The binder covers a mostly helical surface on a DUF4168 domain-containing protein from Photobacterium, where aromatic and aliphatic patches lie among glutamines, lysines and arginines. It is a minibinder of 65 residues in four helices. All structures and effects described here come from computation, not experiment.

Target: MTDSHTFTARFIKSICTALLIAASAISLQATASPVSTDSYTEQQRIANKVGVIQQELAAIKQETLQANPKLRQQQLEFEKAFEAKAEQVGYDPDAFMAKAKEIQDELRAAGTTQEQQAKLIKEFSHAKSVLAKQRETIMSDEALMDKEEDLRKATYIAMTKHDPKTKELFGNLDQLLKQMQ

Starting binder: MSPSELVFFLSRYFSDDEARELLEELEGLDDDEAFFLLMDALYERFGDPEEYRRAERALFDVFFR

Co-folded model of the target and the binder:
Amino acid sequence: MTDSHTFTARFIKSICTALLIAASAISLQATASPVSTDSYTEQQRIANKVGVIQQELAAIKQETLQANPKLRQQQLEFEKAFEAKAEQVGYDPDAFMAKAKEIQDELRAAGTTQEQQAKLIKEFSHAKSVLAKQRETIMSDEALMDKEEDLRKATYIAMTKHDPKTKELFGNLDQLLKQMQ
Amino acid sequence: MSPSELVFFLSRYFSDDEARELLEELEGLDDDEAFFLLMDALYERFGDPEEYRRAERALFDVFFR
Repeated sequence: MTDSHTFTARFIKSICTALLIAASAISLQATASPVSTDSYTEQQRIANKVGVIQQELAAIKQETLQANPKLRQQQLEFEKAFEAKAEQVGYDPDAFMAKAKEIQDELRAAGTTQEQQAKLIKEFSHAKSVLAKQRETIMSDEALMDKEEDLRKATYIAMTKHDPKTKELFGNLDQLLKQMQ
Repeated sequence: MSPSELVFFLSRYFSDDEARELLEELEGLDDDEAFFLLMDALYERFGDPEEYRRAERALFDVFFR
């Protein structure tokens, strides 16, 4: 098929997929608590369980979309709307990571002065600020966020009808993610 | 920085011993220092382009999702 695999397009599709699963399972973000070396083994154990549940939910979602062409079309429409908004505001995570890599390479280069390091850190800070503002603009787009919410609710309902374990899996996921707080 | 995403990132891409060493190095660092430390750790670890790209995305999610 035609190559639609730009790094940015793959980032957007992954973000849309993660938003649908994560938003359906969790209204809570992890707190800003640091991860300590003392707690890592337990946190890793919980993360492994989360990973298993996420794989199970992803499989159910894939089967559900295959069985429900209307829902699949709704998801495609949202992905296009998100991609269009990201392009409009210039939100490009791939370009950001490429810039960060360039900055890291220059920071590590022999002969880089303290003045050059300060300039590079300022460039990174500016790129972060631009990325954050672009994300805020996307998340503030009411029409787009309404589409995301409608899709998330429709997907949950369809998944629950397709496989009754869906509700239990989301409930278990929510409890595990609270333990990682 | 997201603590849960950091745990997901470390557990997927590093051994338990490497993850613990990184967590010790991360103590006291601000988010920018932490980001570049973890980028450096990824660069040293992966030669496979596809795995490297997945790891880059996971690192992005730790700090900027």

Each mutant is compared with the reference, the best design so far. Replacements are always in the binder, and the residues they touch belong to the target.

What happens with E to K at position 5, L to F at 23 and Y to E at 43? E5 has no steady contact, L23 lies against V35, T37 and Y40, and Y43 rests on K101.

Result: Predicted affinity is higher, and this mutant becomes the reference. E43 forms a salt bridge with K101, F23 keeps the leucine's partners, and K5 makes no lasting contact. The charge pair is a plausible contributor, though its effect is not isolated.

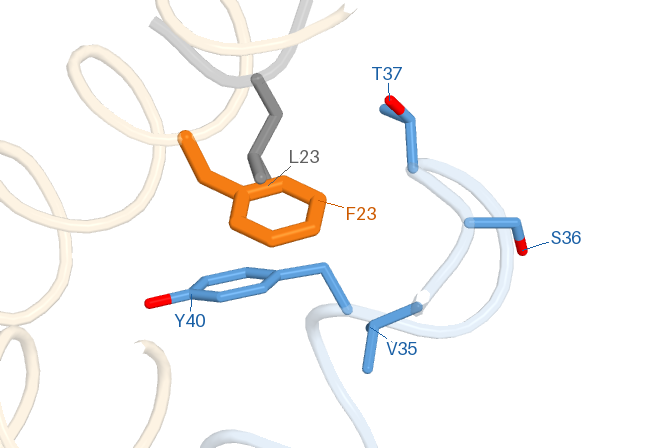
L to F at 23 beside V35, T37 and Y40, with the old side chain gray, the new one orange and target residues blue. Throughout, dashed lines are the polar contacts of just the one model drawn; the text counts only contacts that most of the models share.

What about F to M at position 35 and E to A at 43? In helix 3, the binder's F35 covers M97, A100 and F124, while E43 pairs with K101.

Result: Predicted binding is much weaker. The pose shifts, M35 touches F96 and F124, and A43 loses the salt bridge. Both the missing ring and the missing charge may matter.

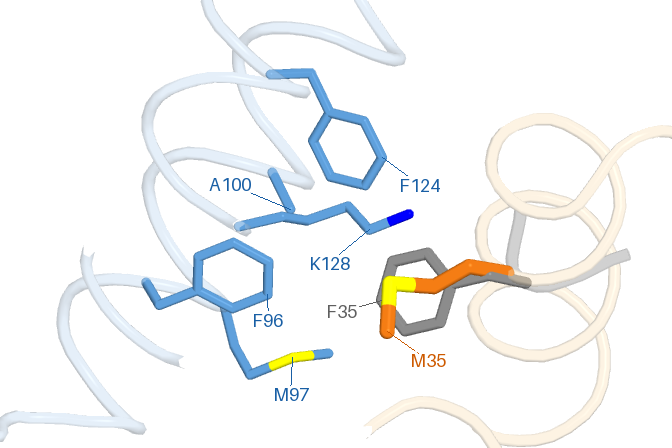
F to M at 35, near F96, M97, A100 and F124.

How do F to I at position 8 and M to R at 39 fare? F8, in helix 1, contacts L28, A47, V50, L177 and M180; M39 touches A100 and K101.

Result: This is a better predicted binder and the new reference. The smaller I8 retains A47, V50 and M180. R39 hydrogen-bonds to Q104 despite the like charge of nearby K101, and the binder's S11 gains a hydrogen bond to N48. These polar contacts may outweigh the lost packing.

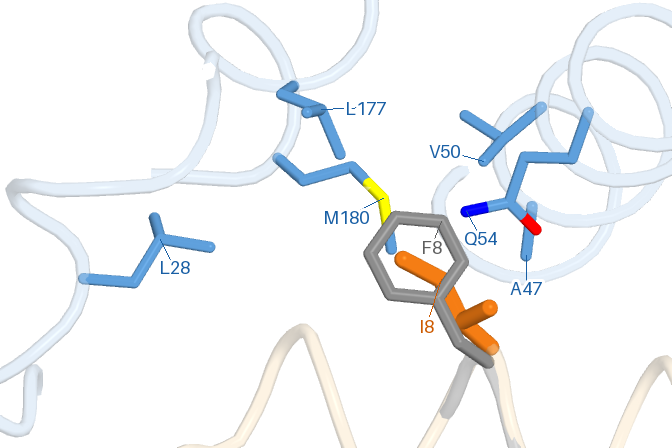
F to I at 8, among A47, V50, L177 and M180.

What follows from S to D at position 11, D to L at 16 and A to L at 19? S11 and D16 both hydrogen-bond to N48, D16 also holds Q44, and A19 grazes Y40 and Q44.

Result: The predicted effect is strongly negative. In a shifted pose, D11 bonds to Q44, L16 meets Y40 and L19 hardly reaches it. Neither bond to N48 survives, a likely cost since leucine's side chain cannot hydrogen-bond.

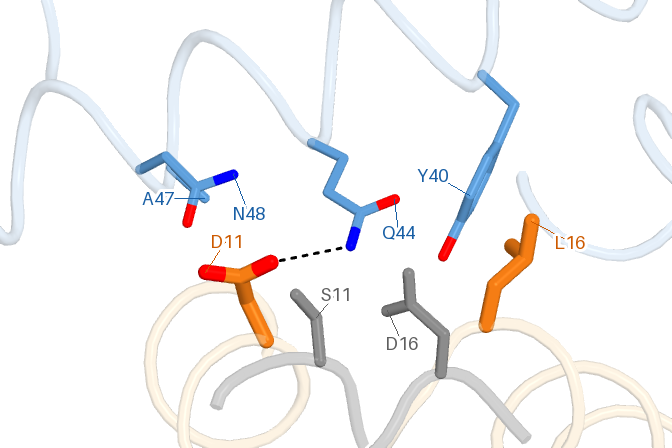
S to D at 11 and D to L at 16, near Y40, Q44 and N48.

And S to A at position 11, F to Y at 23 and F to V at 64? S11 touches A47 and N48, F23 lies on V35 and Y40, and F64, in helix 4, meets F96, K128 and L131.

Result: Predicted affinity is lower. The binder moves, A11 lacks the N48 bond, and Y23 keeps only Y40. V64 has the same partners but probably fills the space less well.

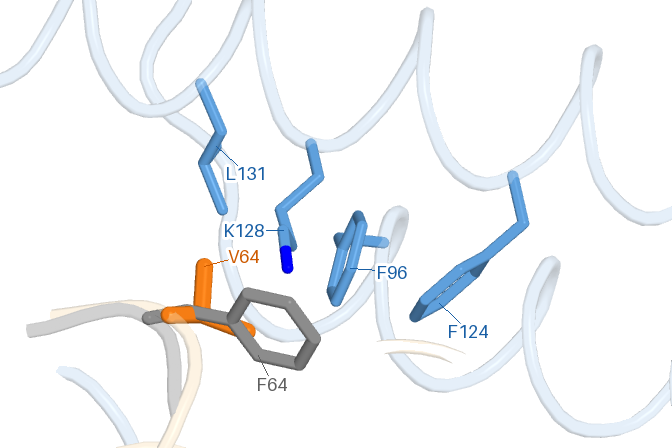
F to V at 64, beside F96, K128 and L131.

What do D to R at position 32 and F to W at 64 do? D32 touches F124 and forms a salt bridge with K128, which F64 also contacts along with F96 and L131.

Result: This is a far poorer predicted binder, with no reliable placement from which to read contacts. Arginine could repel K128 and tryptophan could crowd its site, but both ideas are conjecture.

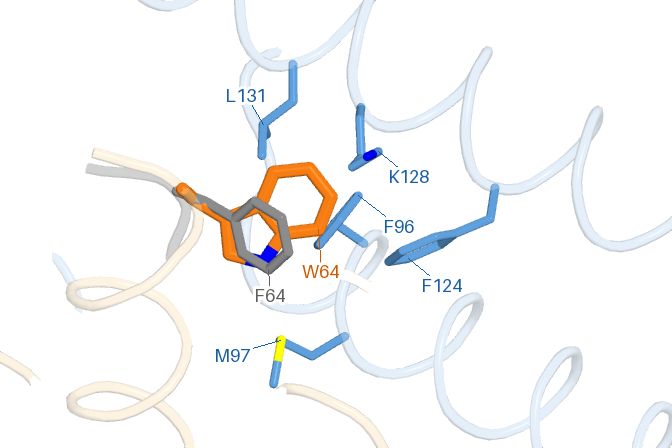
F to W at 64, overlaid on the reference pose near F96, K128 and L131.

What comes of R to S at position 20 and D to Y at 32? R20, in helix 2, leans on Y40, and D32 pairs with K128.

Result: The pair is predicted to be highly deleterious. S20 only brushes Y40 and Q44, while Y32 meets I121 and F124 without a salt bridge. The binder's D31 takes over K128, apparently without making up for the losses.

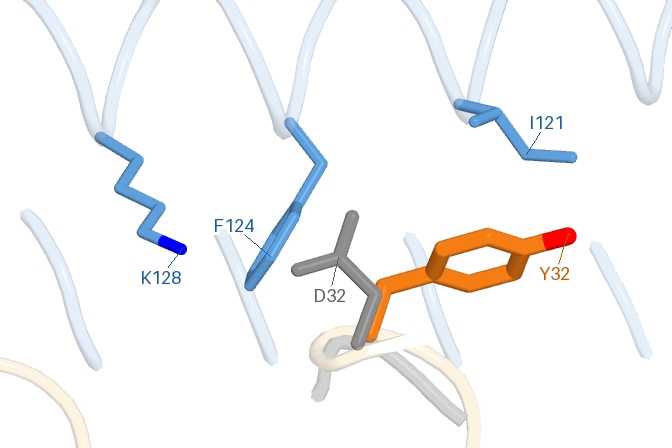
D to Y at 32, beside I121, F124 and K128.

How about I to F at position 8, R to Q at 39 and D to Q at 40? I8 sits on A47, V50 and M180, R39 and D40 hydrogen-bond to Q104, and D40 also pairs with R108.

Result: Predicted binding is weaker. F8 regains L177, but the glutamines merely rest against K101 and R108. The lost salt bridge and hydrogen bonds seem to count for more than the extra packing.

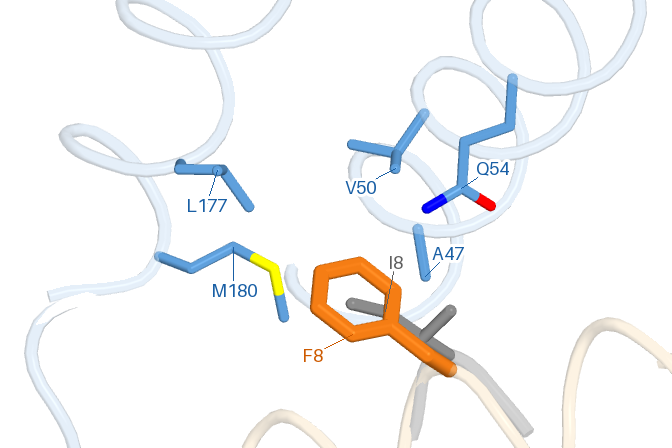
I to F at 8, near V50, L177 and M180.

What is the effect of V to I at position 7 and F to Y at 23? V7 touches Y40, Q43 and M180, and F23 touches V35 and Y40.

Result: The pair is predicted to be neutral, so the reference stays. Both residues keep their partners, suggesting room for an added methyl and hydroxyl.

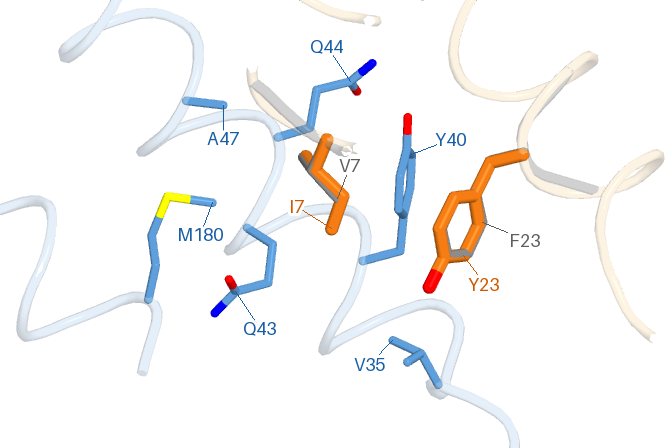
V to I at 7 and F to Y at 23 near V35, Y40 and M180, with the old binder overlaid on the new pose.

What about S to L at position 11, R to I at 20 and F to W at 23? S11 bonds to N48, while R20 and F23 share Y40, with F23 also reaching V35.

Result: Predicted affinity is far lower. I20 and W23 still touch Y40, but the V35 contact goes. L11 trades A47 and N48 for Q44, which the binder's D16 releases, so leucine may be displacing a useful polar contact.

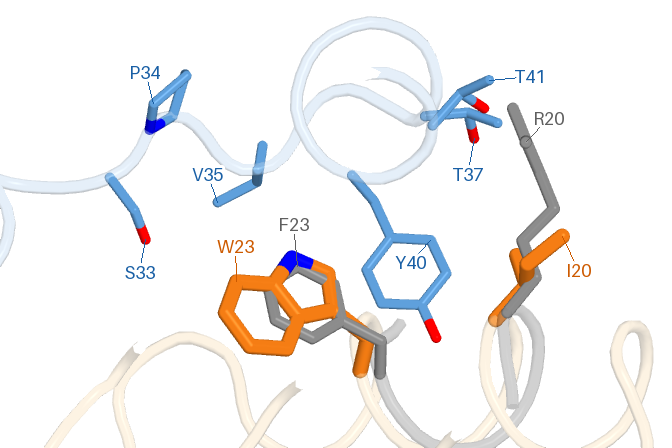
F to W at 23 and R to I at 20, near V35, Y40 and T41.

How do F to R at position 23, E to R at 27 and R to K at 53 fare? F23 covers V35 and Y40, the loop residue E27 has no stable partner, and R53 rests on F7 near R10.

Result: Predicted binding is about the same. In a shifted pose, R23 touches Y40 and bonds to its backbone, R27 takes over V35, and K53 pairs with D94. Gains and losses may cancel.

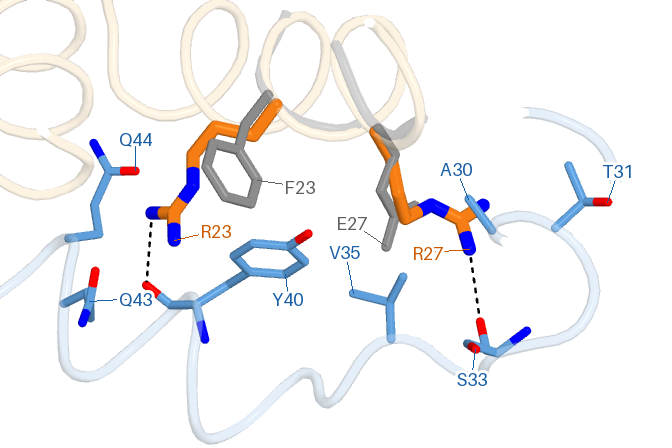
F to R at 23 and E to R at 27 near V35 and Y40, with the old binder overlaid on the new pose.

What happens with S to L at position 11 and R to A at 20? S11 contacts A47 and N48, and R20 lies along Y40.

Result: The predicted effect is negative. A20 scarcely reaches Y40, and L11 again occupies Q44 as the binder's D16 lets go. That repetition hints that leucine disturbs this polar patch.

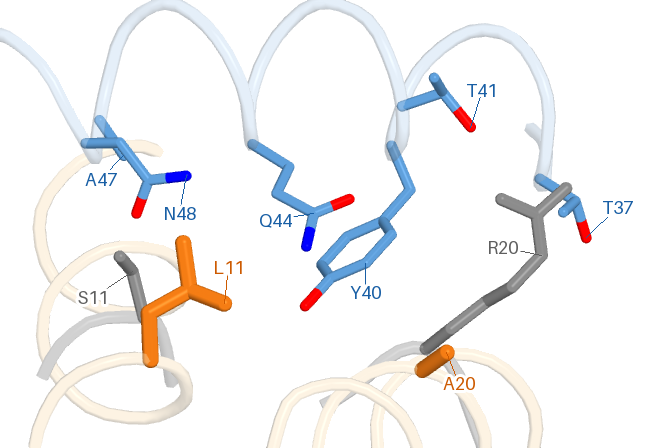
S to L at 11 and R to A at 20, near Y40, Q44 and N48.

And S to V at position 2 with F to N at 23? S2 grazes L28, and F23 sits on V35 and Y40.

Result: Predicted affinity is essentially unchanged. The pose shifts, V2 has no steady contact, and N23 touches Y40 while bonding to the V35 backbone. Position 23 evidently need not be aromatic.

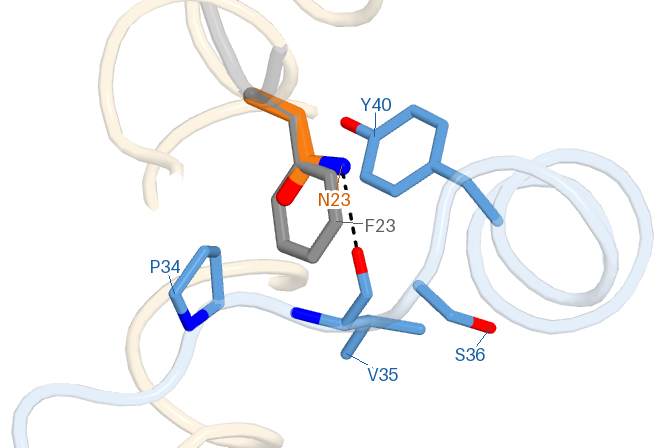
F to N at 23, beside V35 and Y40.

What follows from S to H at position 11, R to Q at 57 and D to E at 61? S11 contacts A47 and N48, R57 lies on F11 near R10, and D61 skims F11.

Result: The combination is predicted to be neutral. Q57 and E61 make little or no contact. With the binder shifted, H11 bonds to Y40 and touches Q44 and A47, perhaps compensating for the lost N48 bond.

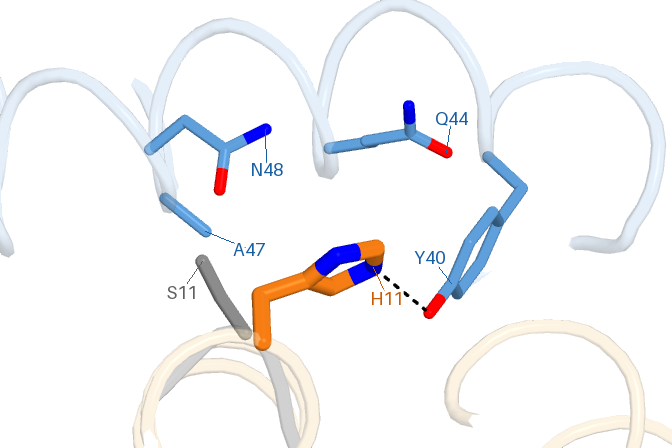
S to H at 11, among Y40, Q44, A47 and N48.

What does D to E at both positions 16 and 32 do? D16 holds Q44 and N48, and D32 contacts F124 and K128.

Result: This mutant is a poorer predicted binder. E32 preserves its contacts, salt bridge included. E16 keeps Q44 but loses N48, as does the binder's S11, so length may matter at 16 even when charge is conserved.

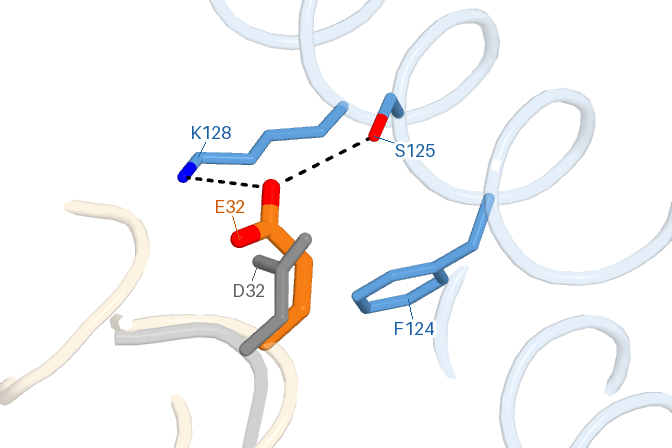
D to E at 32, beside F124 and K128.

How about R to K at position 20, F to L at 23 and R to A at 39? R20 and F23 share Y40, F23 also meets V35, and R39 touches K101 and bonds to Q104.

Result: Predicted binding is much weaker. K20 and L23 keep their partners and add T41 and T37, respectively, but A39 hardly touches Q104. That loss, along with the binder's S11 leaving N48, may explain the drop.

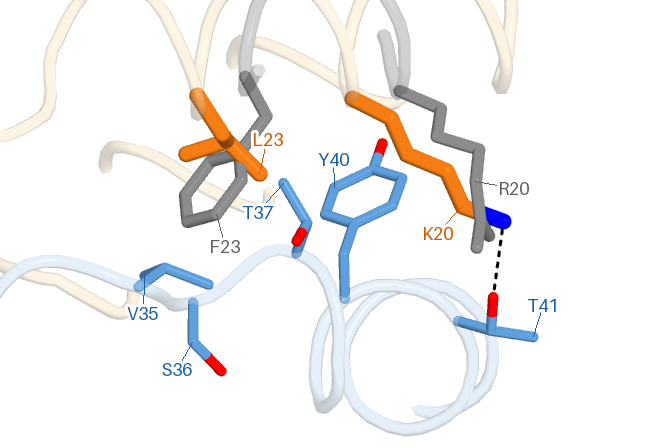
F to L at 23 and R to K at 20, near T37, Y40 and T41.

What comes of F to Y at position 23 and F to V at 64? F23 lies on V35 and Y40, and F64 on F96, K128 and L131.

Result: Predicted affinity is lower. Both keep their partners, and Y23 adds a bond to the V35 backbone. Since Y23 is tolerated alongside I7, suspicion falls on the smaller V64.

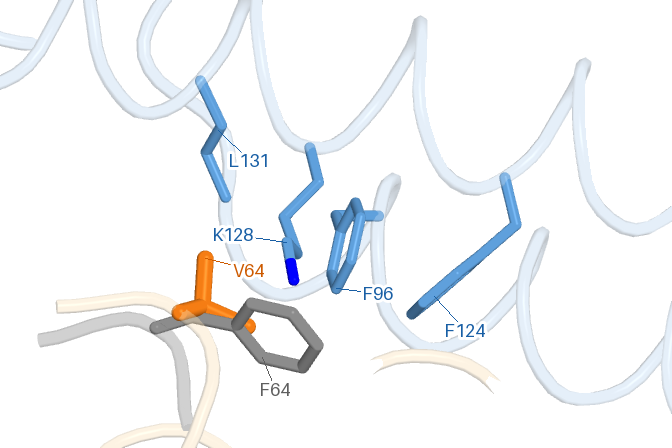
F to V at 64, against F96, K128 and L131.

The best design is therefore the third mutant, which carries K5, I8, F23, R39 and E43. It has a confidently modelled interface and is predicted to bind far more strongly than the start.

Final binder: MSPSKLVIFLSRYFSDDEARELFEELEGLDDDEAFFLLRDALEERFGDPEEYRRAERALFDVFFR

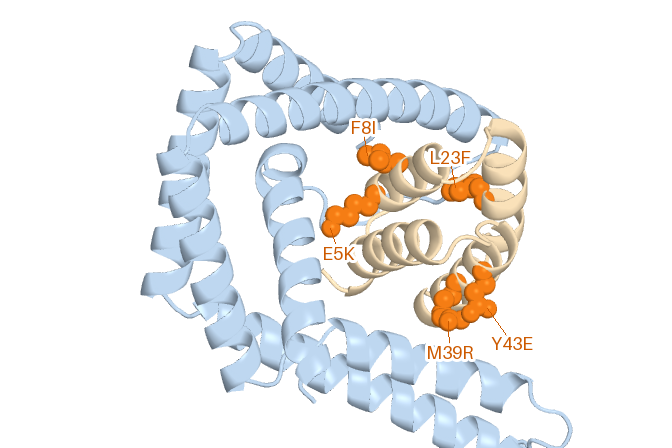
The final complex, with the target pale blue, the binder pale orange and side chains changed from the start as orange spheres.

For this target, the predictions favor phenylalanines at binder positions 35 and 64, against the hydrophobic surface around F96, M97 and F124. The binder's F36 and F60 also pack there, though neither is varied. Acids at 32, 40 and 43 complement the target's K128, R108 and K101, and arginine at 39 reaches Q104.

On the other side, the favored arrangement has a compact hydrophobic residue at 8, serine or possibly histidine at 11, aspartate at 16 for the target's Q44 and N48, and arginine at 20 beside Y40. Position 23 accepts varied chemistry. The predictions argue against removing the acids, placing leucine at 11 or 16, and shrinking 20, 39 or 64, although each of these lessons rests on replacements made in combination.